Biochemist: The target is a DUF3223 domain-containing protein from Micrococcales, possibly just one domain of it: MSITINDESFPSQKAARARAGEILHRHPLMEPITGPDLDFVLALFLQHPRAHQKAGTGLRHFVVGNSLHGPVLNFFVVRTDGTYDDFSIKQCVAAAACNTDTKELR

The starting design is a 63-residue minibinder: SNSAERVSAARRFIRKFIKKNDKGVKAKDIRSALREWAKKNGMSEEEAKFLIAVIMFILEQQQ

In silico complex, binder last:
């Protein structure tokens, strides 16, 4: 199965999650993500089933931050009103995989 | 389809819109064009607002 995010194909969900993990670990916490990494993070975010809800008032930028439950890193969308929300890499990748399967069946 | 596919289609539309207007295109013009495009494509006002927010964010990053 091939999964497409940001016009890049991945052979598995694990491979896609690994790419997101590389980005997580190369950005300073709570600083805006820019450049090619932003392109990927935005494309990943847009796969999320609740991207519309998480975007809220509008997009200001994306950051890497700590999870509330330990040293686990996660992506956060920061809204134009200064509020923010995290979004699950696993859910985004799973949603992207479902879209690929749907296209293949048609 | 999903948000990523809608965003891709909107980006193609807005590139054509900007190309058709020889002079500089203001943010106001882009938002108006996207709203009309979204309406023609059967999107609710809420969906259009989300799309506009994403497209304006993308364009801002390119400056």

Where do they meet?

Structural biologist: The site spans the target's helical residues L38, D39, L42, A43, F45, L46, Q47, A51, H52, A55 and N99, a loop from G56 to L59, and a strand from R60 to F62. The binder faces it with its first and third helices. Every structure and every effect on binding here is a computational prediction, not a measurement.

Biochemist: Take the binder substitutions N2K and V7A. N2, in the N-terminal loop, grazes target N99, and V7, in the first helix, rests against target L46. What is predicted to happen to binding?

Structural biologist: It gets weaker, so we keep the starting design. K2 finds no lasting partner and A7 hardly reaches L46, though the binder's S1 gains a backbone hydrogen bond to target Q47. The smaller alanine may leave L46 less covered, but either substitution could be responsible.

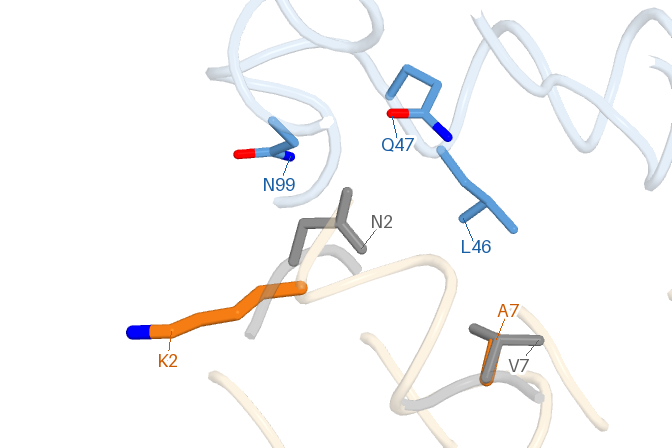
V7A and N2K near target L46, Q47 and N99, with old side chains gray, new ones orange and target residues blue. Here and below, any dashes link polar atoms that lie close in one sampled model; some don't hold up in repeat predictions, and the text doesn't count them.

Biochemist: Try S44T with E46S. Binder S44 is a loop residue with no stable target contact, and E46, in the third helix, brushes target H52. Is the prediction gain, loss or neutral?

Structural biologist: Gain, and this becomes the running best. T44 makes no steady contact either, while S46 hydrogen-bonds to H52 through both backbone and side chain. A short hydroxyl may fit there better than glutamate, although T44 could also contribute.

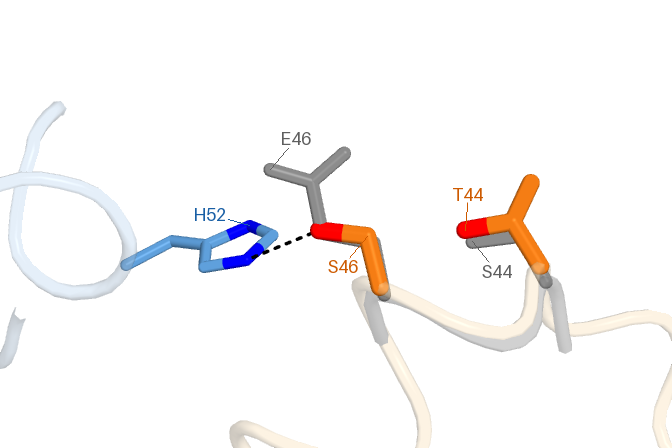
E46S and S44T with target H52.

Biochemist: Now E5R, in the first helix. E5 pairs with target K103 in the starting design but has no regular partner in the running best. Is it a predicted improvement or regression?

Structural biologist: Neither; it performs on par and isn't kept. R5 forms a salt bridge with target D101 and a hydrogen bond to the N99 backbone. Such bonds may only replace those the groups already make with water.

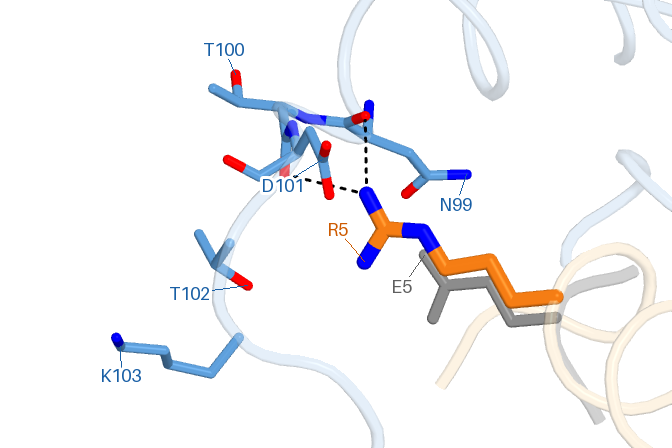
E5R beside target residues N99 to K103.

Biochemist: What about A4F with V7N? Both binder residues lie against target L46, and A4 also shares a backbone hydrogen bond with it. Is this mutant a stronger or weaker binder in the model?

Structural biologist: Far weaker, with no reliable bound arrangement. Phenylalanine may crowd a close backbone approach, and asparagine puts a polar group against leucine. Either could do the damage.

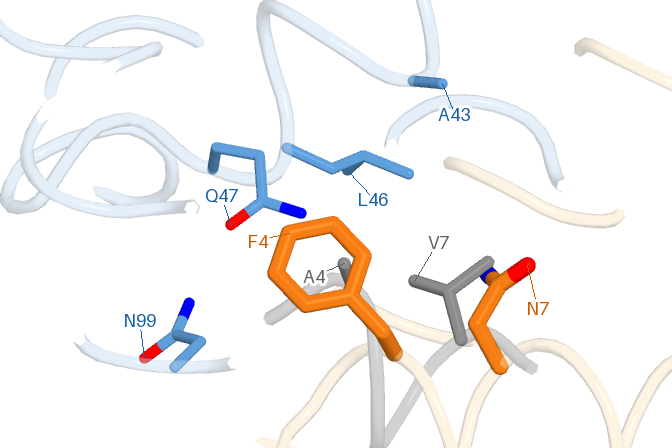
A4F and V7N with target A43, L46, Q47 and N99.

Biochemist: In the third helix, F50 contacts target A51, H52 and A55, and V54 contacts target L46. Do F50L and V54M together give better predicted affinity?

Structural biologist: No, much poorer, and the binder's placement becomes uncertain. Both replacements are hydrophobic, so shape probably matters here too, though I can't separate their effects.

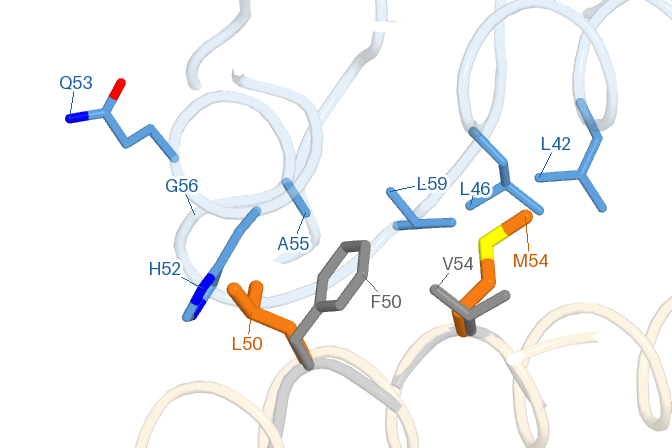
F50L and V54M laid onto the earlier design's pose, near target L42, L46, H52 and A55.

Biochemist: Binder S3, in the first helix, sits against target L46, and E47, in the third, just reaches target H52. What happens to modelled binding with S3M and E47S?

Structural biologist: It improves, and both carry forward. M3 only grazes L46 and S47 has no steady contact. Elsewhere, binder F50 gains packing against target L46, and V54 against target L42, while binder A4 loses its backbone hydrogen bond and S46 loses its bonds to H52. My inference is that a small repositioning trades polar contacts for better hydrophobic burial.

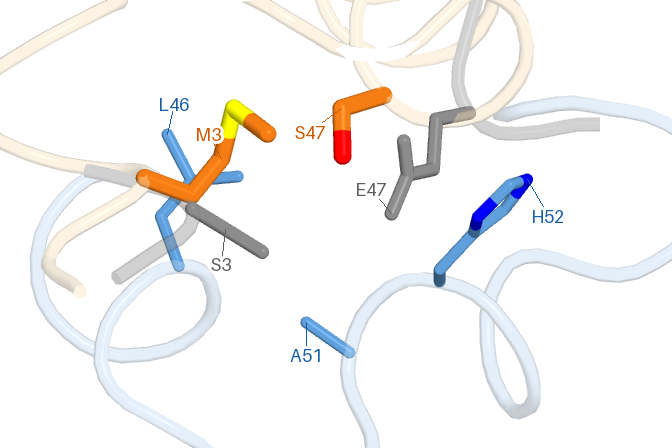
S3M and E47S with target L46, A51 and H52.

Biochemist: Consider E5R on this background, where binder E5 lightly touches target K103. Would you label the prediction gain, loss or neutral?

Structural biologist: Neutral, so E5 stays. R5 again hydrogen-bonds to the backbone of target N99. The charge at this position seems to matter little.

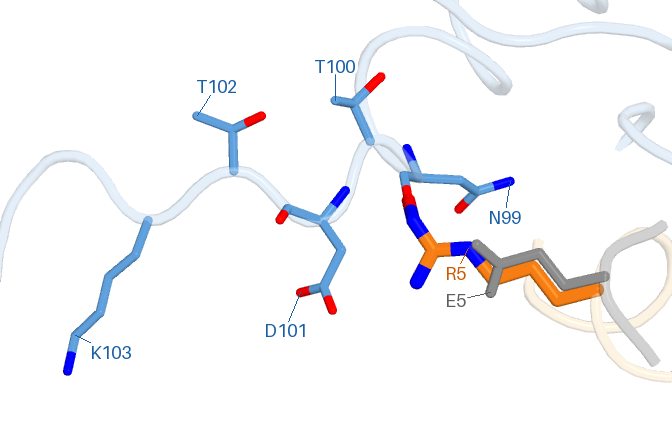
E5R alongside target N99, D101 and K103.

Biochemist: A53, in the binder's third helix, has no persistent target contact. Is A53M expected to improve on the running best or regress?

Structural biologist: It improves, and joins the running best. M53 packs against target G58, although binder A4 stops packing on target L46. Glycine leaves the loop's backbone accessible, and a long, flexible methionine can plausibly cover surface that alanine cannot reach.

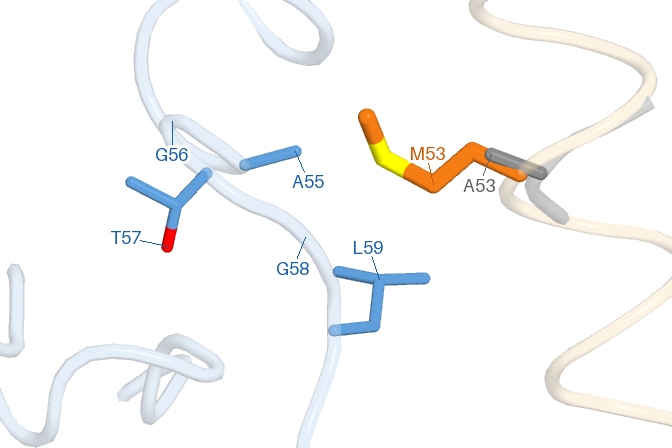
A53M beside the target's A55 to L59 segment.

Biochemist: Binder N2 now hydrogen-bonds to target Q47 and leans on N99. F57, in the third helix, nestles among target L38, L42, L59, H61 and F62. With N2Y and F57V, is predicted binding stronger or weaker?

Structural biologist: Much weaker, and no convincing complex emerges. Valine probably leaves much of that largely hydrophobic pocket empty, but losing the N2 amide may also count.

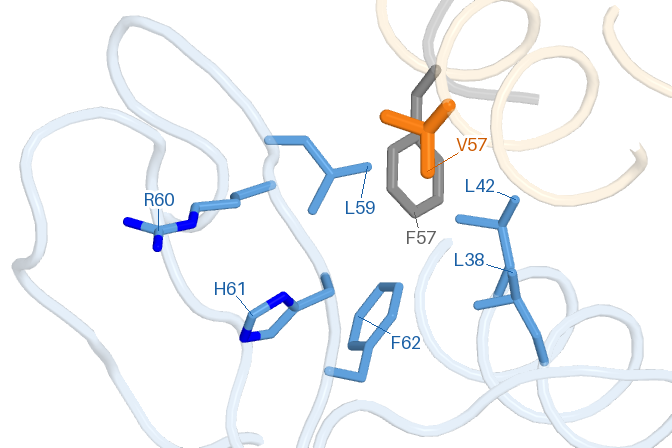
F57V with target L38, L42, L59, H61 and F62.

Biochemist: Binder A4 now only skims target A43, L46 and Q47, while M53 lies on target G58. Do A4S and M53Q raise the computed affinity?

Structural biologist: No, they lower it. S4 and Q53 keep the same partners, so the contacts don't explain the drop. Both substitutions add polarity, which could make burial more costly.

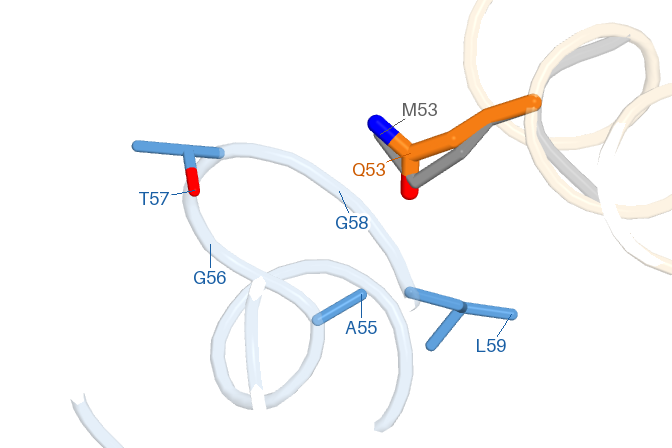
M53Q beside target G58 and its neighbors.

Biochemist: Suppose we make M53F and F57P, changing the binder's contact with target G58 and its ring in the pocket by target L42 and F62. What does the prediction say about binding?

Structural biologist: It falls sharply, leaving no dependable pose. Proline removes the aromatic ring and probably distorts the helix, so this says little about F53 alone.

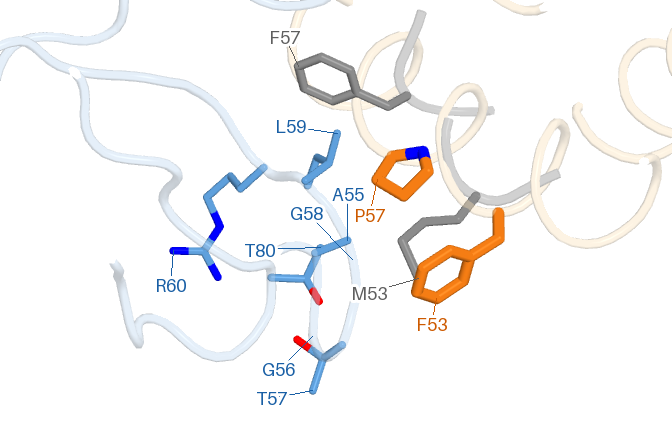
F57P and M53F with target residues A55 to R60 and T80.

Biochemist: R11, in the binder's first helix, has marginal contact with target D39. Is R11M a predicted gain, loss or neutral change?

Structural biologist: Neutral, and it isn't adopted. M11 has no steady partner, which suggests that the arginine's brush with aspartate contributes little.

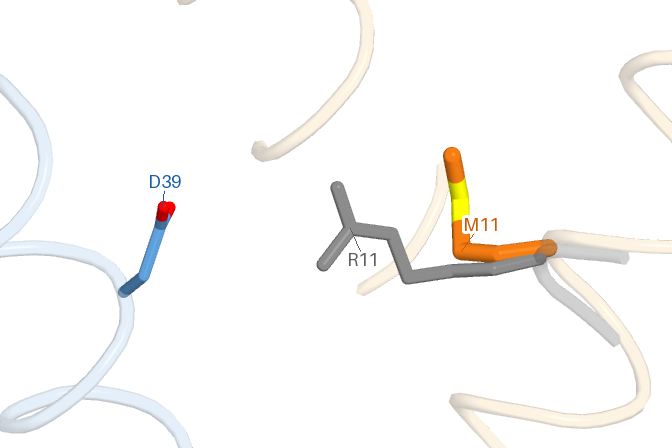
R11M with target D39.

Biochemist: Then combine R11M with F57L, altering both that light D39 contact and the binder's packing in the target's L38, L42 and L59 pocket. Improvement or regression, as modelled?

Structural biologist: A large regression, with no trustworthy pose. Since R11M alone is neutral, F57L is the likely cause. Leucine is hydrophobic, but the pocket appears to need phenylalanine's larger, flat ring.

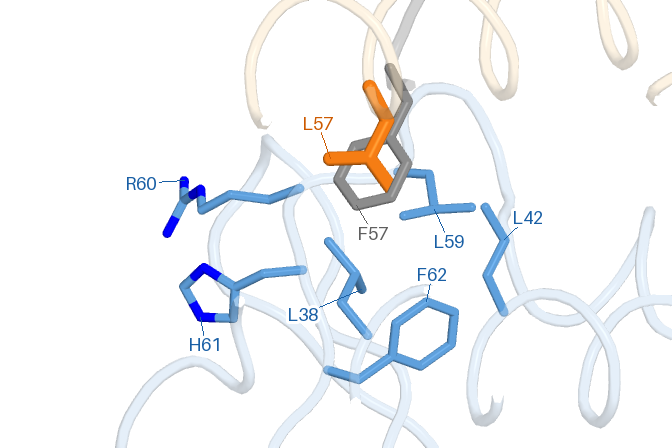
F57L among target L38, L42, L59, H61 and F62.

Biochemist: Besides F57 in that pocket, the binder's third helix places Q61 against target L38. Is a mutant with F57P and Q61A expected to bind more strongly or more weakly?

Structural biologist: Far more weakly; it has no well-defined position on the target. Proline at 57 could account for that alone, so the value of Q61 remains unresolved.

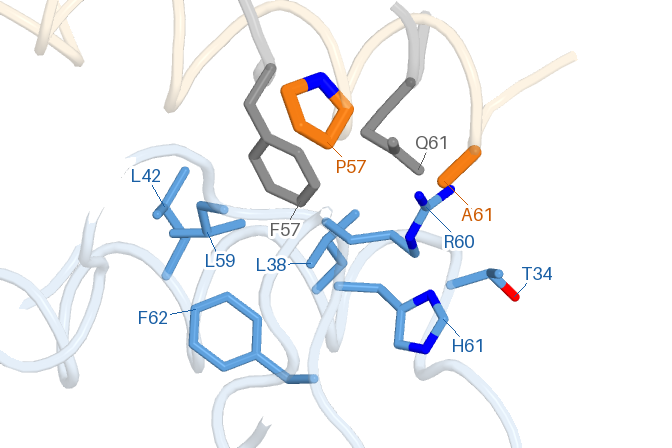
F57P and Q61A with target L38, L42, L59 and F62.

Biochemist: At the binder's N-terminus, S1 has no steady target contact, while N2 engages target Q47 and N99. Do S1W and N2L give better predicted affinity?

Structural biologist: No, far poorer. W1 finds no partner, and L2 still packs on N99 but loses the hydrogen bond to Q47. Leucine's side chain has no polar group, which may explain part of the loss.

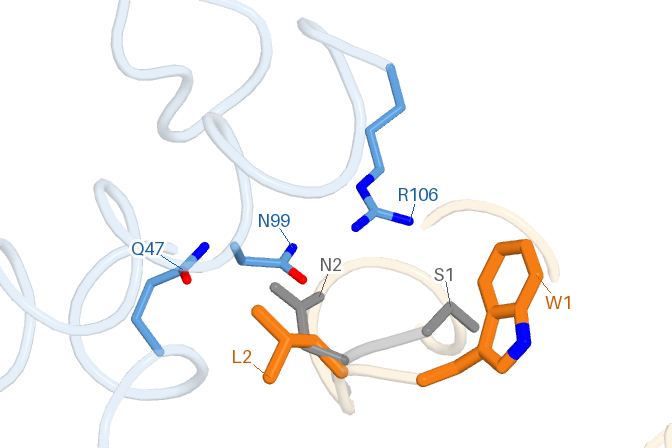
N2L and S1W with target Q47, N99 and R106.

Biochemist: What happens to computed binding with R11E, which reverses the binder's charge where it grazes target D39?

Structural biologist: Nothing really; it's roughly unchanged, and R11 stays. E11 makes no steady contact. With methionine also tolerated, this position looks peripheral.

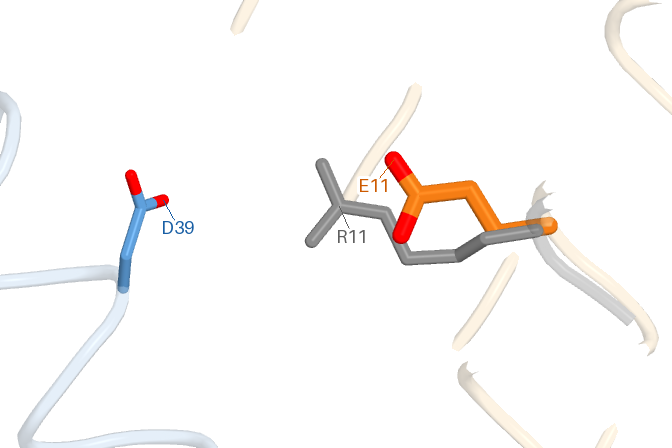
R11E with target D39.

Biochemist: Binder F50 lies across target L46, A51, H52 and A55. Do the predictions call F50S a gain, a loss or neutral?

Structural biologist: A large loss, with no credible bound pose. Here a single substitution is responsible. Serine cannot cover that mostly nonpolar patch, and the earlier leucine mutant is consistent with a need for the full ring.

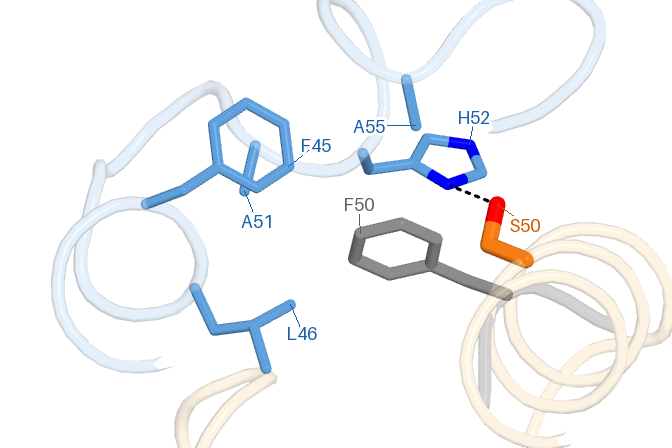
F50S with target F45, L46, A51, H52 and A55.

Biochemist: And S1W alone, at the binder's tip, where serine has no lasting target contact? Is that a predicted improvement or regression?

Structural biologist: A regression, so it is dropped. W1 has no steady contact either, leaving the cause unclear. The loss is smaller than with N2L included, which suggests that N2 makes a contribution of its own.

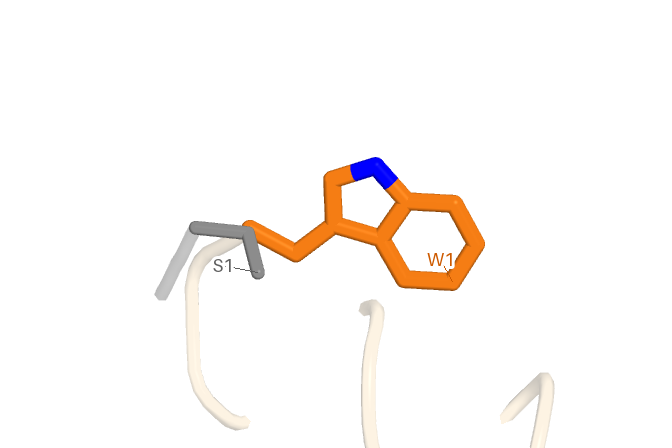
S1W, with no target residue close enough to be drawn.

Biochemist: Which design comes out best overall?

Structural biologist: The one carrying S3M, S44T, E46S, E47S and A53M. Its predicted binding is far better than the starting design's, and its interface is modelled with confidence.

The sequence is: SNMAERVSAARRFIRKFIKKNDKGVKAKDIRSALREWAKKNGMTESSAKFLIMVIMFILEQQQ

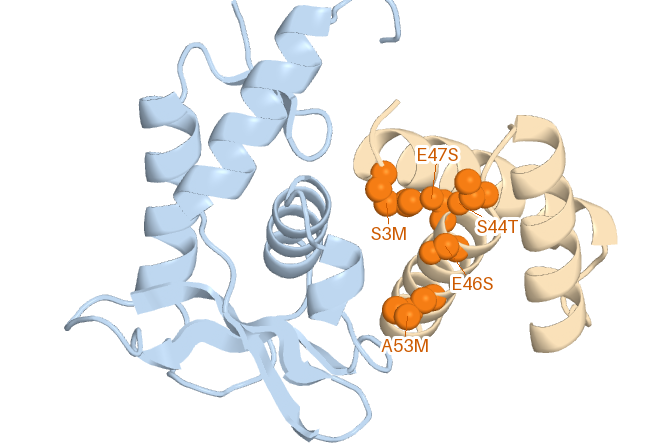
The final complex, with the target pale blue, the binder pale orange and side chains that differ from the start as orange spheres.

Biochemist: So what does this target want from a binder?

Structural biologist: The predictions favor a third helix with two phenylalanines: F50 over target L46, A51, H52 and A55, and F57 among target L38, L42, L59, H61 and F62. They also favor methionine at binder position 53, reaching target G58, and asparagine at 2, hydrogen-bonding to target Q47. Binder V7, V54 and I58 add aliphatic packing on target L42 or L46, and Q61 rests on target L38, though none is tested alone. Serines at binder 46 and 47 accompany predicted gains, each alongside another substitution.

Charge changes at binder positions 5 and 11 offer little. The predictions argue against shrinking either phenylalanine, putting proline in the third helix or placing tryptophan at the N-terminus, and more tentatively against adding polarity at binder positions 4, 7 and 53.